# Minibinder mutations against a Blastocystis HIT domain-containing protein

The target is a HIT domain-containing protein from Blastocystis sp. subtype 1.

Target sequence: MMHPGCAVRAMATGESTLFEKIANKSIPSKLLFEDDVCCAFYDVHPCAPVHFLVVPKKCENLTQLRYMRDDQEALVGHLMHVASKLAIREGLGDGYRIVVNDGKDALQSVFHLHIHVIGGKKCGWPPI

Starting minibinder: GPLGVDVRLVPVGDSPEAFLAALRPRVEQYQRALRRARTKAEREEVYAVFKRWLDRVDEEARRARPDWPEAILGEGMYEARYIVVQLLRELQ

Predicted complex (target, then binder):
Amino acid sequence: MMHPGCAVRAMATGESTLFEKIANKSIPSKLLFEDDVCCAFYDVHPCAPVHFLVVPKKCENLTQLRYMRDDQEALVGHLMHVASKLAIREGLGDGYRIVVNDGKDALQSVFHLHIHVIGGKKCGWPPI
Amino acid sequence: GPLGVDVRLVPVGDSPEAFLAALRPRVEQYQRALRRARTKAEREEVYAVFKRWLDRVDEEARRARPDWPEAILGEGMYEARYIVVQLLRELQ
């Protein structure tokens, strides 16, 4: 059964998500990282000197973090682990921030789970 | 420089899909302008104009149609930025 977010977009377009198109290279893509289940690429509007996204290759039910199933804990843990390893490779050993936006108040604009990794400068507090 | 791009806003109609479809030929003008540019500085100027234009288009659409789904408008705007940014990165 499709989640409400998936149903609305599927009814409107019937197409893969943008991040699926990036992951399967149906649009031009330069990936920072790729394995069998996920990929990473730099954000188009970075908010810091280093800003990249880690995404599962297939969206399925993962239009938002809130729709994660119990059997996807290993996948999401893997995404987080990839994010941490890539952060170090990108020179963020002094620190970085990970953000997952879920829903309207978080200003989510692409409904395909993506983990932001942000660094290369001292972050602020509070987070917003 | 000789950018050859139309910097006017895109008319916001009744359909977010039609609006995004109307956006595509305008985005293609920026892609052509990037390919015509001969230096990094010229490409950065094209991108600066594109960014200002697309930000204004995004802001106006959201002002005029706050009822449009974010899943459609937001993804479309991200895709437009992705296409141009990816080309800029490939050319440099």

All structures and binding effects here are computed, and only experiments could confirm them.

## The middle of helix 3 and the surrounding scaffold

The first variant, G74L+Y78R, changes two residues in binder helix 3. G74 only grazes target S109, while Y78 packs against target L18, F19, V44 and V110 and hydrogen-bonds to D43. The pair is predicted to be very harmful, and no reliable binding arrangement emerges. Arginine probably suits this largely nonpolar patch poorly, and leucine may crowd the space that glycine leaves open.

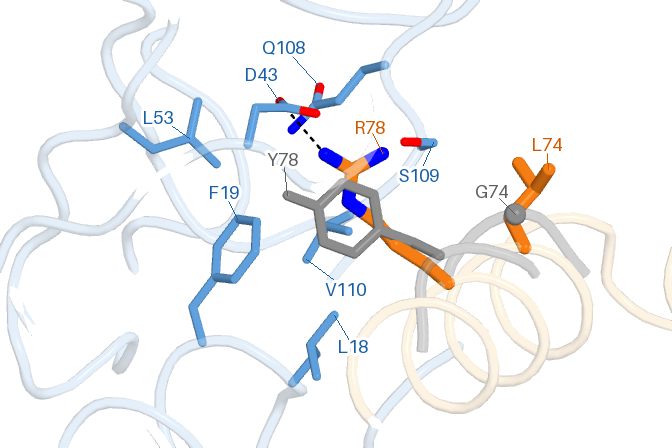
Y78R and G74L near target L18, F19, D43, S109 and V110, with old side chains gray, new ones orange and target residues blue. These views use one predicted model apiece and draw its polar contacts as dashes; only those that persist from model to model count as bonds in the text.

V7T+L88Y alters a binder loop and helix 3, at residues with no stable contact with the target. This combination is predicted to be helpful and becomes the best design so far. Neither new side chain engages the target, so the contacts do not explain the gain.

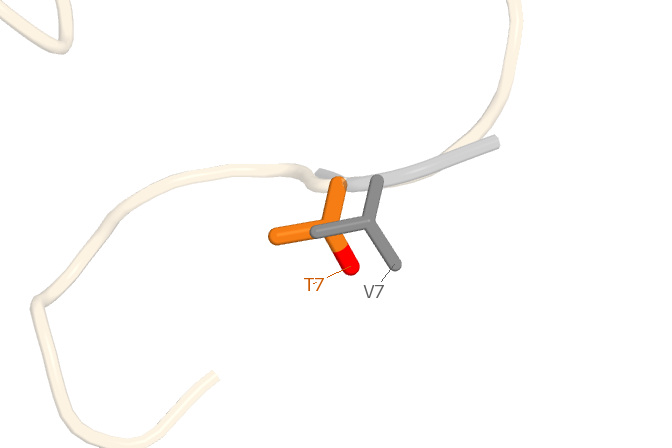
V7T, with no target residue close enough to be drawn.

G74H+V85W enlarges the glycine beside target S109 and the valine that rests on target V44. The predicted effect is severely harmful, leaving the binder without a dependable placement. Either ring could hold helix 3 away from a surface that small residues let it approach.

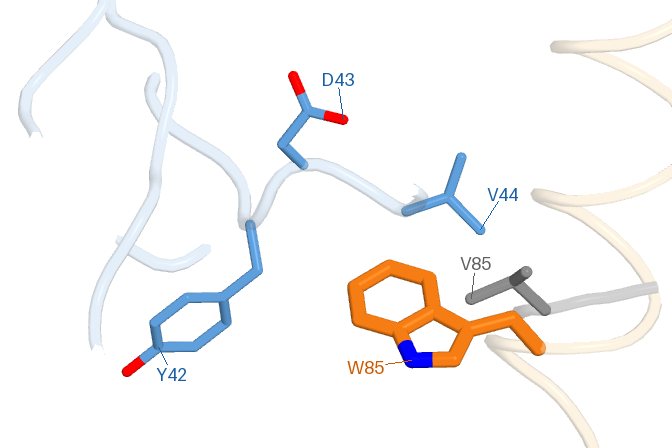
V85W beside target Y42, D43 and V44.

D55E+D67E lengthens two acidic side chains, in helix 2 and a binder loop, neither in steady contact with the target. The change is predicted to be harmful. The glutamates keep the same charge and form no lasting contacts, so the cause is unclear.

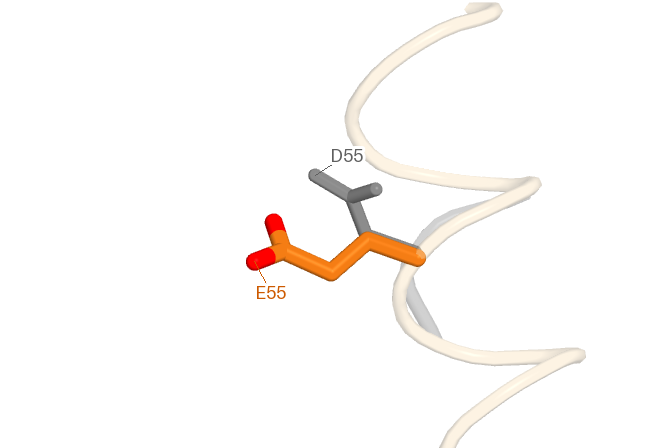
D55E, with no target residue within drawing distance.

## Helix 3 along target L18, V44 and S109

In E70N+Y78D, the binder gives up a glutamate lying against target S109 and the tyrosine ring that covers target L18, F19, V44 and V110. The result is predicted to be very harmful. N70 keeps the S109 contact and hydrogen-bonds to the target Q108 backbone, D78 hydrogen-bonds to S109, and binder E79 gains a salt bridge with target K21. However, the ring's packing disappears, as do the hydrogen bonds from binder Y82 and R89 to the target backbone. The new polar contacts apparently cannot make up for these losses.

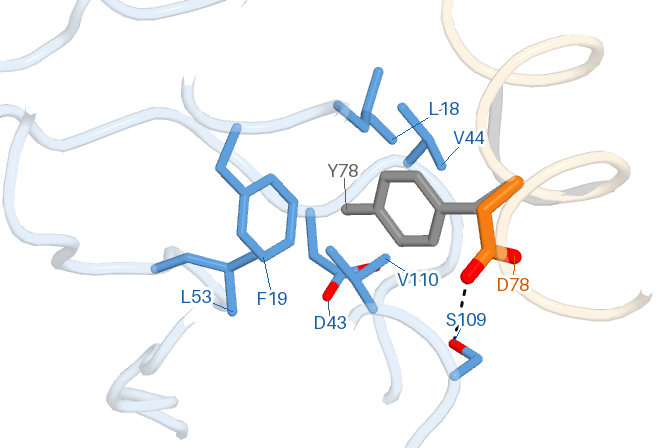
Y78D among target L18, F19, D43, V44, S109 and V110.

Y78H+R89Q replaces both binder residues that hydrogen-bond to target D43, including the arginine that reaches its backbone. Together they are predicted to be highly harmful, and the model finds no convincing complex. Histidine is aromatic but smaller and more polar than tyrosine, and glutamine may be too short to stand in for arginine.

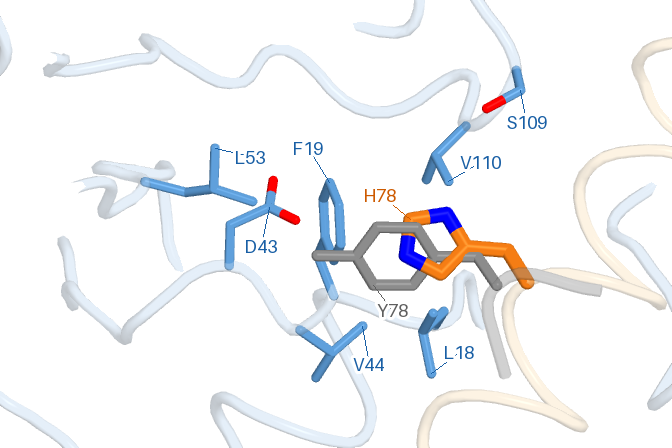
Y78H near target L18, F19, D43, V44 and V110.

E79R+Y82I+V85T changes successive turns of helix 3. E79 touches target L18, V85 touches target V44, and Y82 packs against target I22, I27 and V44 while hydrogen-bonding to the P28 backbone. This variant is predicted to be very harmful, with no clear binding mode. Isoleucine lacks tyrosine's reach and hydroxyl, although the charge reversal at 79 or the added polarity at 85 could also contribute.

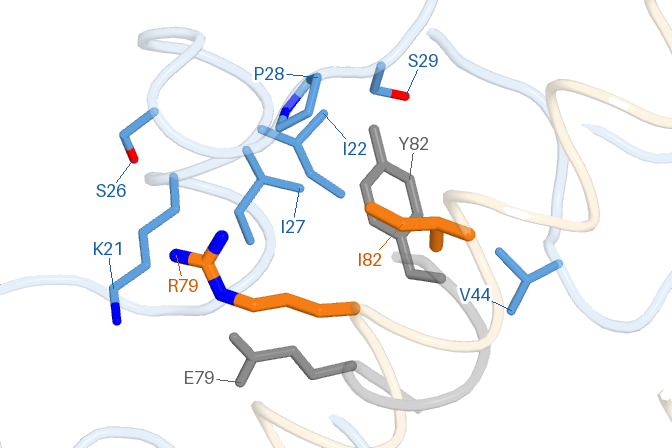
Y82I and E79R near target K21, I22, I27, P28 and V44.

E79I+V85E makes the binder's contact with target L18 nonpolar and its contact with target V44 acidic. A strongly harmful effect is predicted, and the binder's position becomes uncertain. One plausible cause is the cost of placing a carboxylate against V44, next to the target's acidic D43.

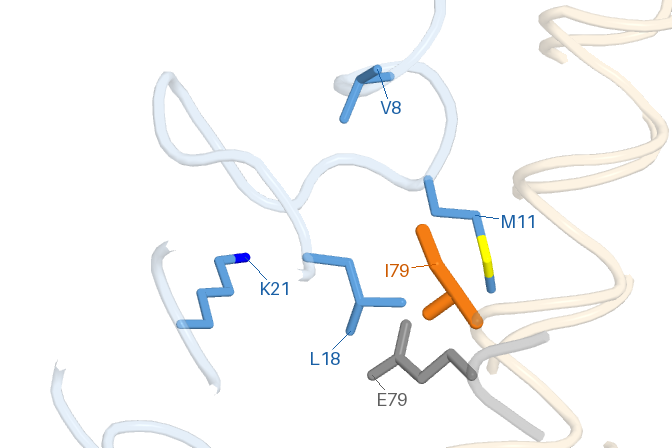
E79I near target V8, M11, L18 and K21.

E70D+Y78K+E79D shortens the glutamates touching target S109 and L18 and puts lysine in place of the ring over target F19 and V110. The set is predicted to be very harmful and yields no trustworthy arrangement. As with arginine and aspartate at 78, a charge probably fits this patch badly, though the shorter acids may add to the damage.

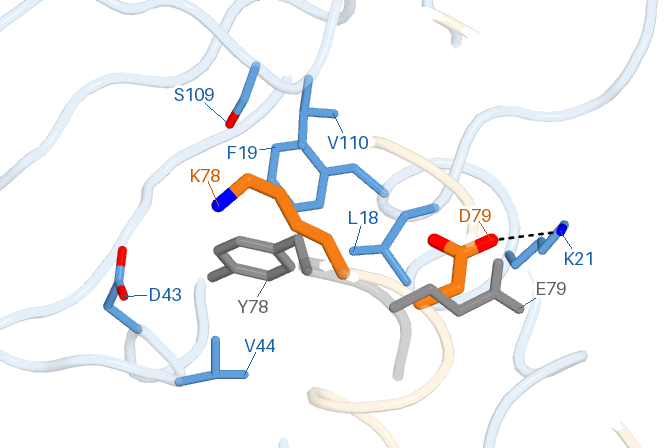
Y78K and E79D near target L18, F19, K21, D43 and V110.

A71I+E75D+Y82T affects binder A71, which meets target F111, and Y82, which lies over target I22, I27 and V44. It also shortens E75, which packs on target L18, hydrogen-bonds to its backbone and makes a backbone-to-backbone bond with target S109. The prediction is again severely harmful, with no well-defined complex. Aspartate may fall short of the L18 backbone, and threonine would cover much less surface than tyrosine.

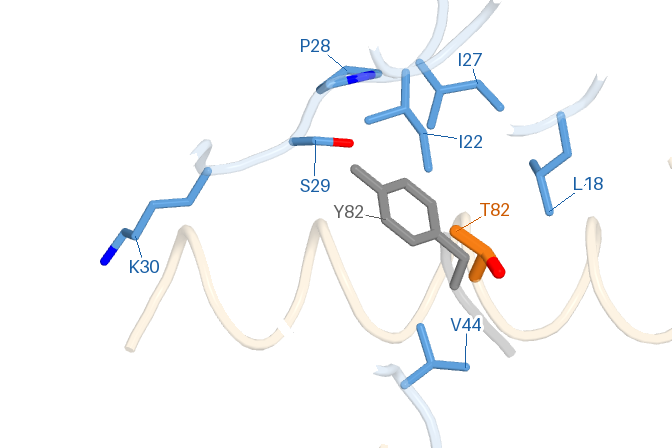
Y82T near target I22, I27, P28, S29 and V44.

E79L+Y82M places nonpolar side chains where the binder meets target L18 and the I22, I27 and P28 region. This too is predicted to be very harmful, and no credible placement remains. Along with the isoleucine and threonine variants, it suggests that position 82 needs a ring, a well-placed hydroxyl or both, though Y82 is never changed alone.

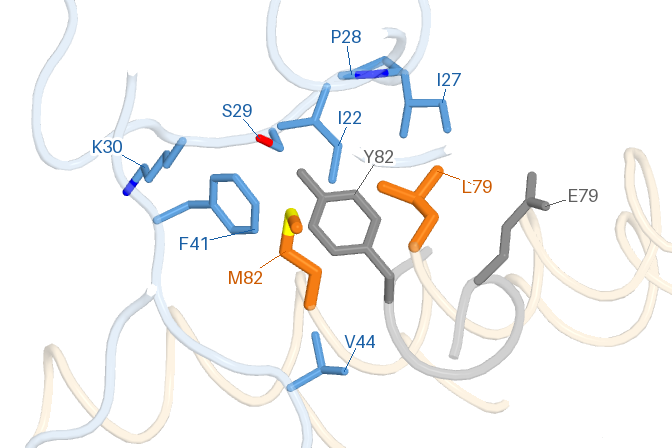
Y82M and E79L near target I22, I27, P28, F41 and V44.

## The ends of helix 3 and positions off the interface

A71Q+R89I changes the alanine against target F111 and the arginine bonded to the target D43 backbone. The pair is predicted to be harmful. Q71 keeps F111 and adds target V8, and binder R81 gains a hydrogen bond to target H45, but I89 only brushes target K30. Isoleucine's side chain cannot replace the bond to D43, and binder Y82 loses its bond to target P28, which together may outweigh the additions.

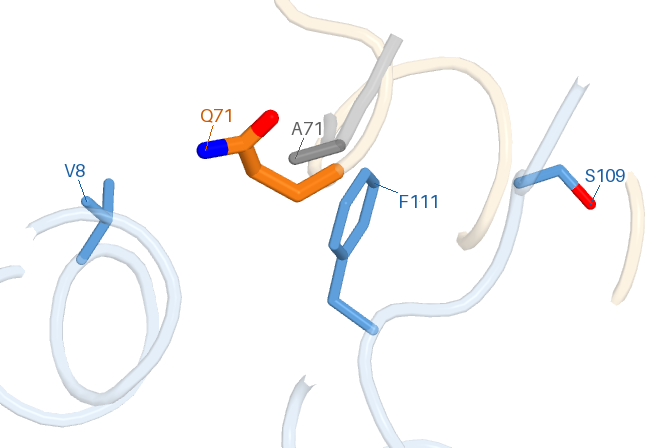
A71Q beside target V8, S109 and F111.

D58E+I72V makes conservative changes in helices 2 and 3, where neither residue contacts the target consistently. It is predicted to be helpful, and both mutations join V7T+L88Y in the best design so far. E58 and V72 also stay off the target, so any benefit is presumably indirect.

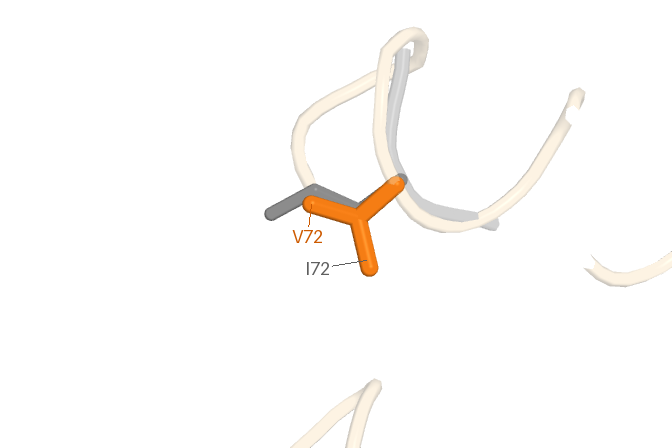
I72V, with no target residue near enough to show.

D6P+R8S+S15D changes three binder loop residues that lack steady target contacts. These mutations are predicted to be harmless but bring no clear gain, and they are not carried forward. The new residues remain outside the interface. Binder E17 gains a salt bridge with target R9, evidently with little net effect.

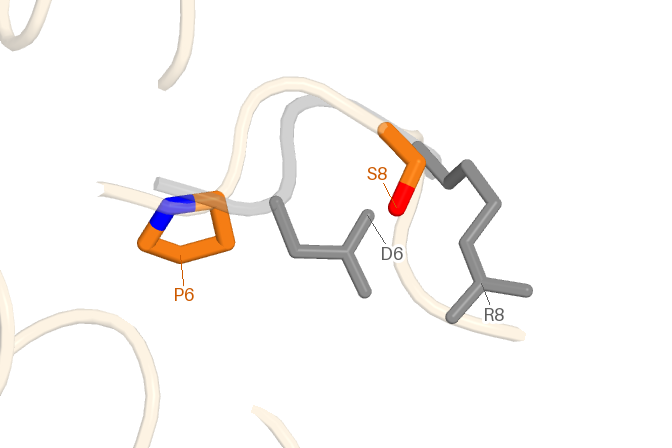
D6P and R8S, with no target residue close enough to be drawn.

## Polar groups facing target K30, D43 and S109

E70S+Y78F+Q86N removes the hydroxyl that binder Y78 offers to target D43. It also shortens E70, which packs on target S109 and F111, and Q86, which lightly touches target P28 and K30. The variant is predicted to be harmful, though less so than the others that change position 78. F78 keeps the nonpolar contacts and adds target F41 and L53, N86 packs on K30, and S70 retains only a glancing contact. The bond to D43 is gone, as is the backbone bond between binder E75 and target S109, and binder Y82 trades its bonds to target P28 and S29 for one to the K30 backbone. A six-membered ring seems to preserve the packing, with the lost bonds or weaker contact at 70 plausibly causing the decline.

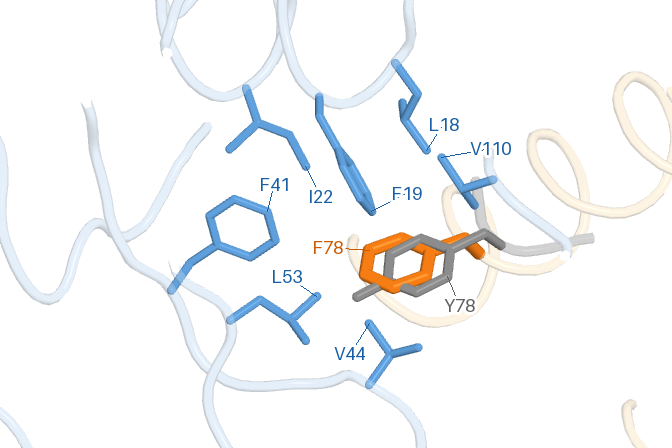
Y78F among target L18, F19, F41, V44, L53 and V110.

## The scaffold and the edges of the interface

R8S+L54V+L87A shrinks side chains in a binder loop, helix 2 and helix 3, none in regular contact with the target. The three are predicted to be helpful and are added to the best design so far. Their replacements make no steady contacts either, leaving the gain unexplained. R8S also appears in the neutral loop variant, so it cannot be singled out as the cause.

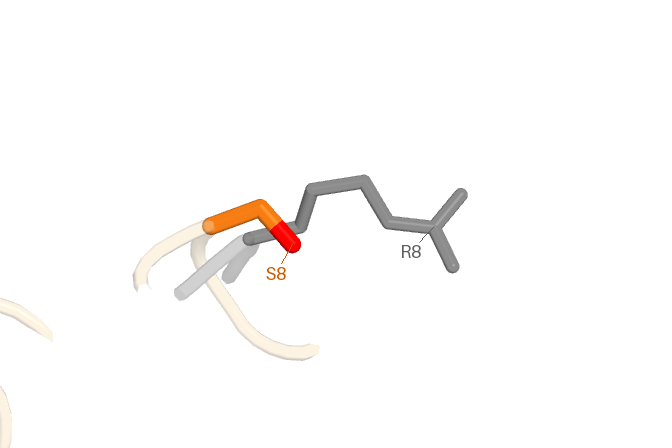
R8S, with no target residue within drawing distance.

D6P+Q31L+D55E changes non-contacting residues in a binder loop and helix 1, plus D55, which now grazes target H45. The combination is predicted to be harmful. None of the new residues holds a target contact. Both variants containing D55E fare worse, which casts suspicion on it without isolating it.

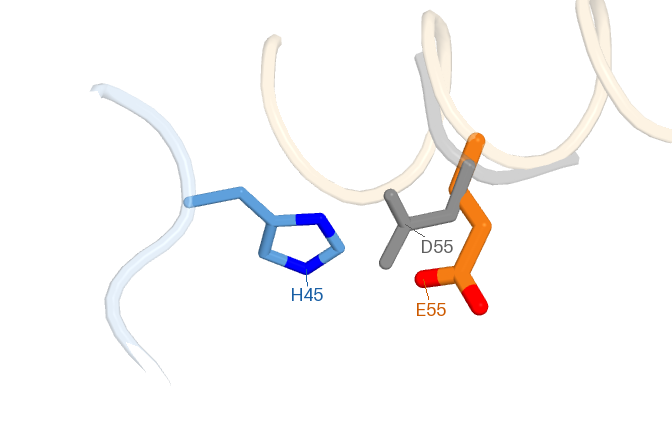
D55E near target H45.

R62Y+Q86K+R89Y replaces a helix 2 arginine with no steady target contact, the glutamine skimming target P28, S29 and K30, and the arginine bonded to the target D43 backbone. It is predicted to be very harmful, with no reliable complex. Tyrosine may be unable to reproduce the bond made by R89, and K86 could be repelled by target K30.

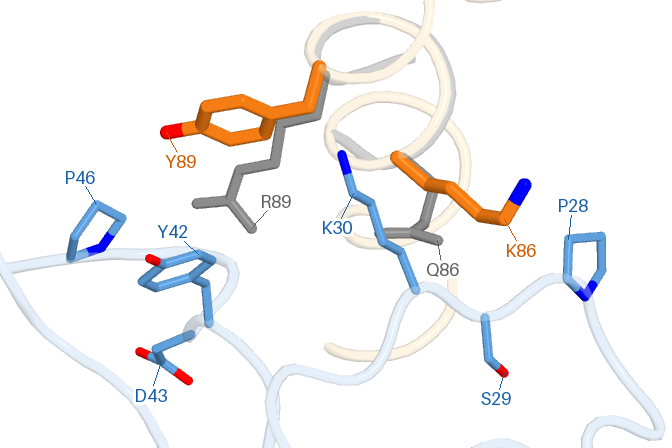
R89Y and Q86K, laid onto the earlier design's pose, near target P28, S29, K30 and D43.

E70Q+R81E neutralizes the glutamate against target S109 and F111 and reverses the charge of the arginine against target V44 and H45. The predicted effect is strongly harmful. E81 keeps its packing and even hydrogen-bonds to H45, but Q70 loses steady contact, and binder Y82 loses its bond to target P28. Those losses, or an added negative charge near target D43, may be responsible.

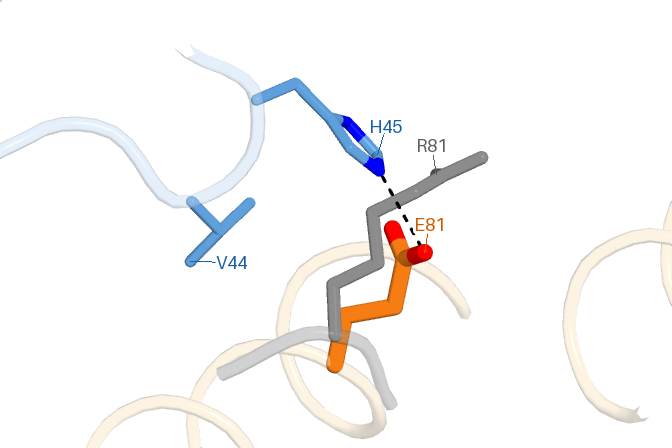
R81E beside target V44 and H45.

## What the target wants from a binder

The best design overall carries V7T+R8S+L54V+D58E+I72V+L87A+L88Y. It is predicted to be far better than the starting design, with a confidently modelled interface, although none of these side chains steadily contacts the target.

Final minibinder: GPLGVDTSLVPVGDSPEAFLAALRPRVEQYQRALRRARTKAEREEVYAVFKRWVDRVEEEARRARPDWPEAVLGEGMYEARYIVVQAYRELQ

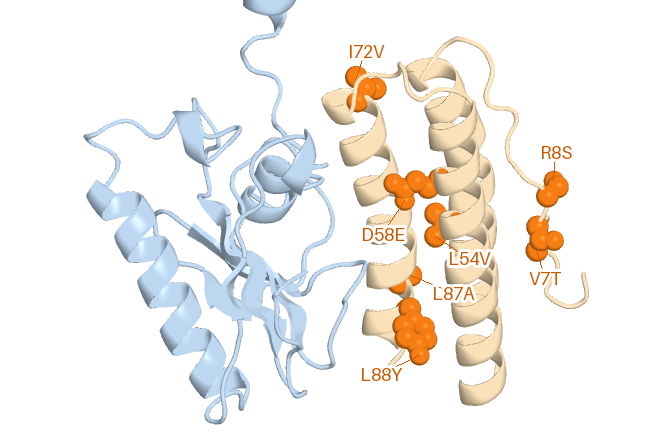
The final complex, with the target pale blue, the binder pale orange and side chains that differ from the start as orange spheres.

The predictions favor keeping the contact face of binder helix 3, centered on two tyrosines that combine broad nonpolar packing with hydrogen bonding. Y78 covers target L18, F19, V44 and V110 and bonds to D43. Y82 covers target I22, I27 and V44 and bonds to S29 and the P28 backbone.

Around them, the models favor long polar side chains: E70 against target S109 and F111, E75 bonded to the L18 backbone, E79 against L18, R81 against V44 and H45, and R89 bonded to the D43 backbone. Small residues appear to suit binder positions 71, 74 and 85, with A71 on target F111 and V85 on target V44.

The predictions argue against charged or nonaromatic replacements for the tyrosines, bulk at 74 or 85, and charge reversals along this face. Extra peripheral contacts do not appear to compensate for disturbing the central ones. Because every variant combines mutations, these preferences for individual positions remain inferences. All the predicted gains come from residues outside the direct interface, though not every such change helps.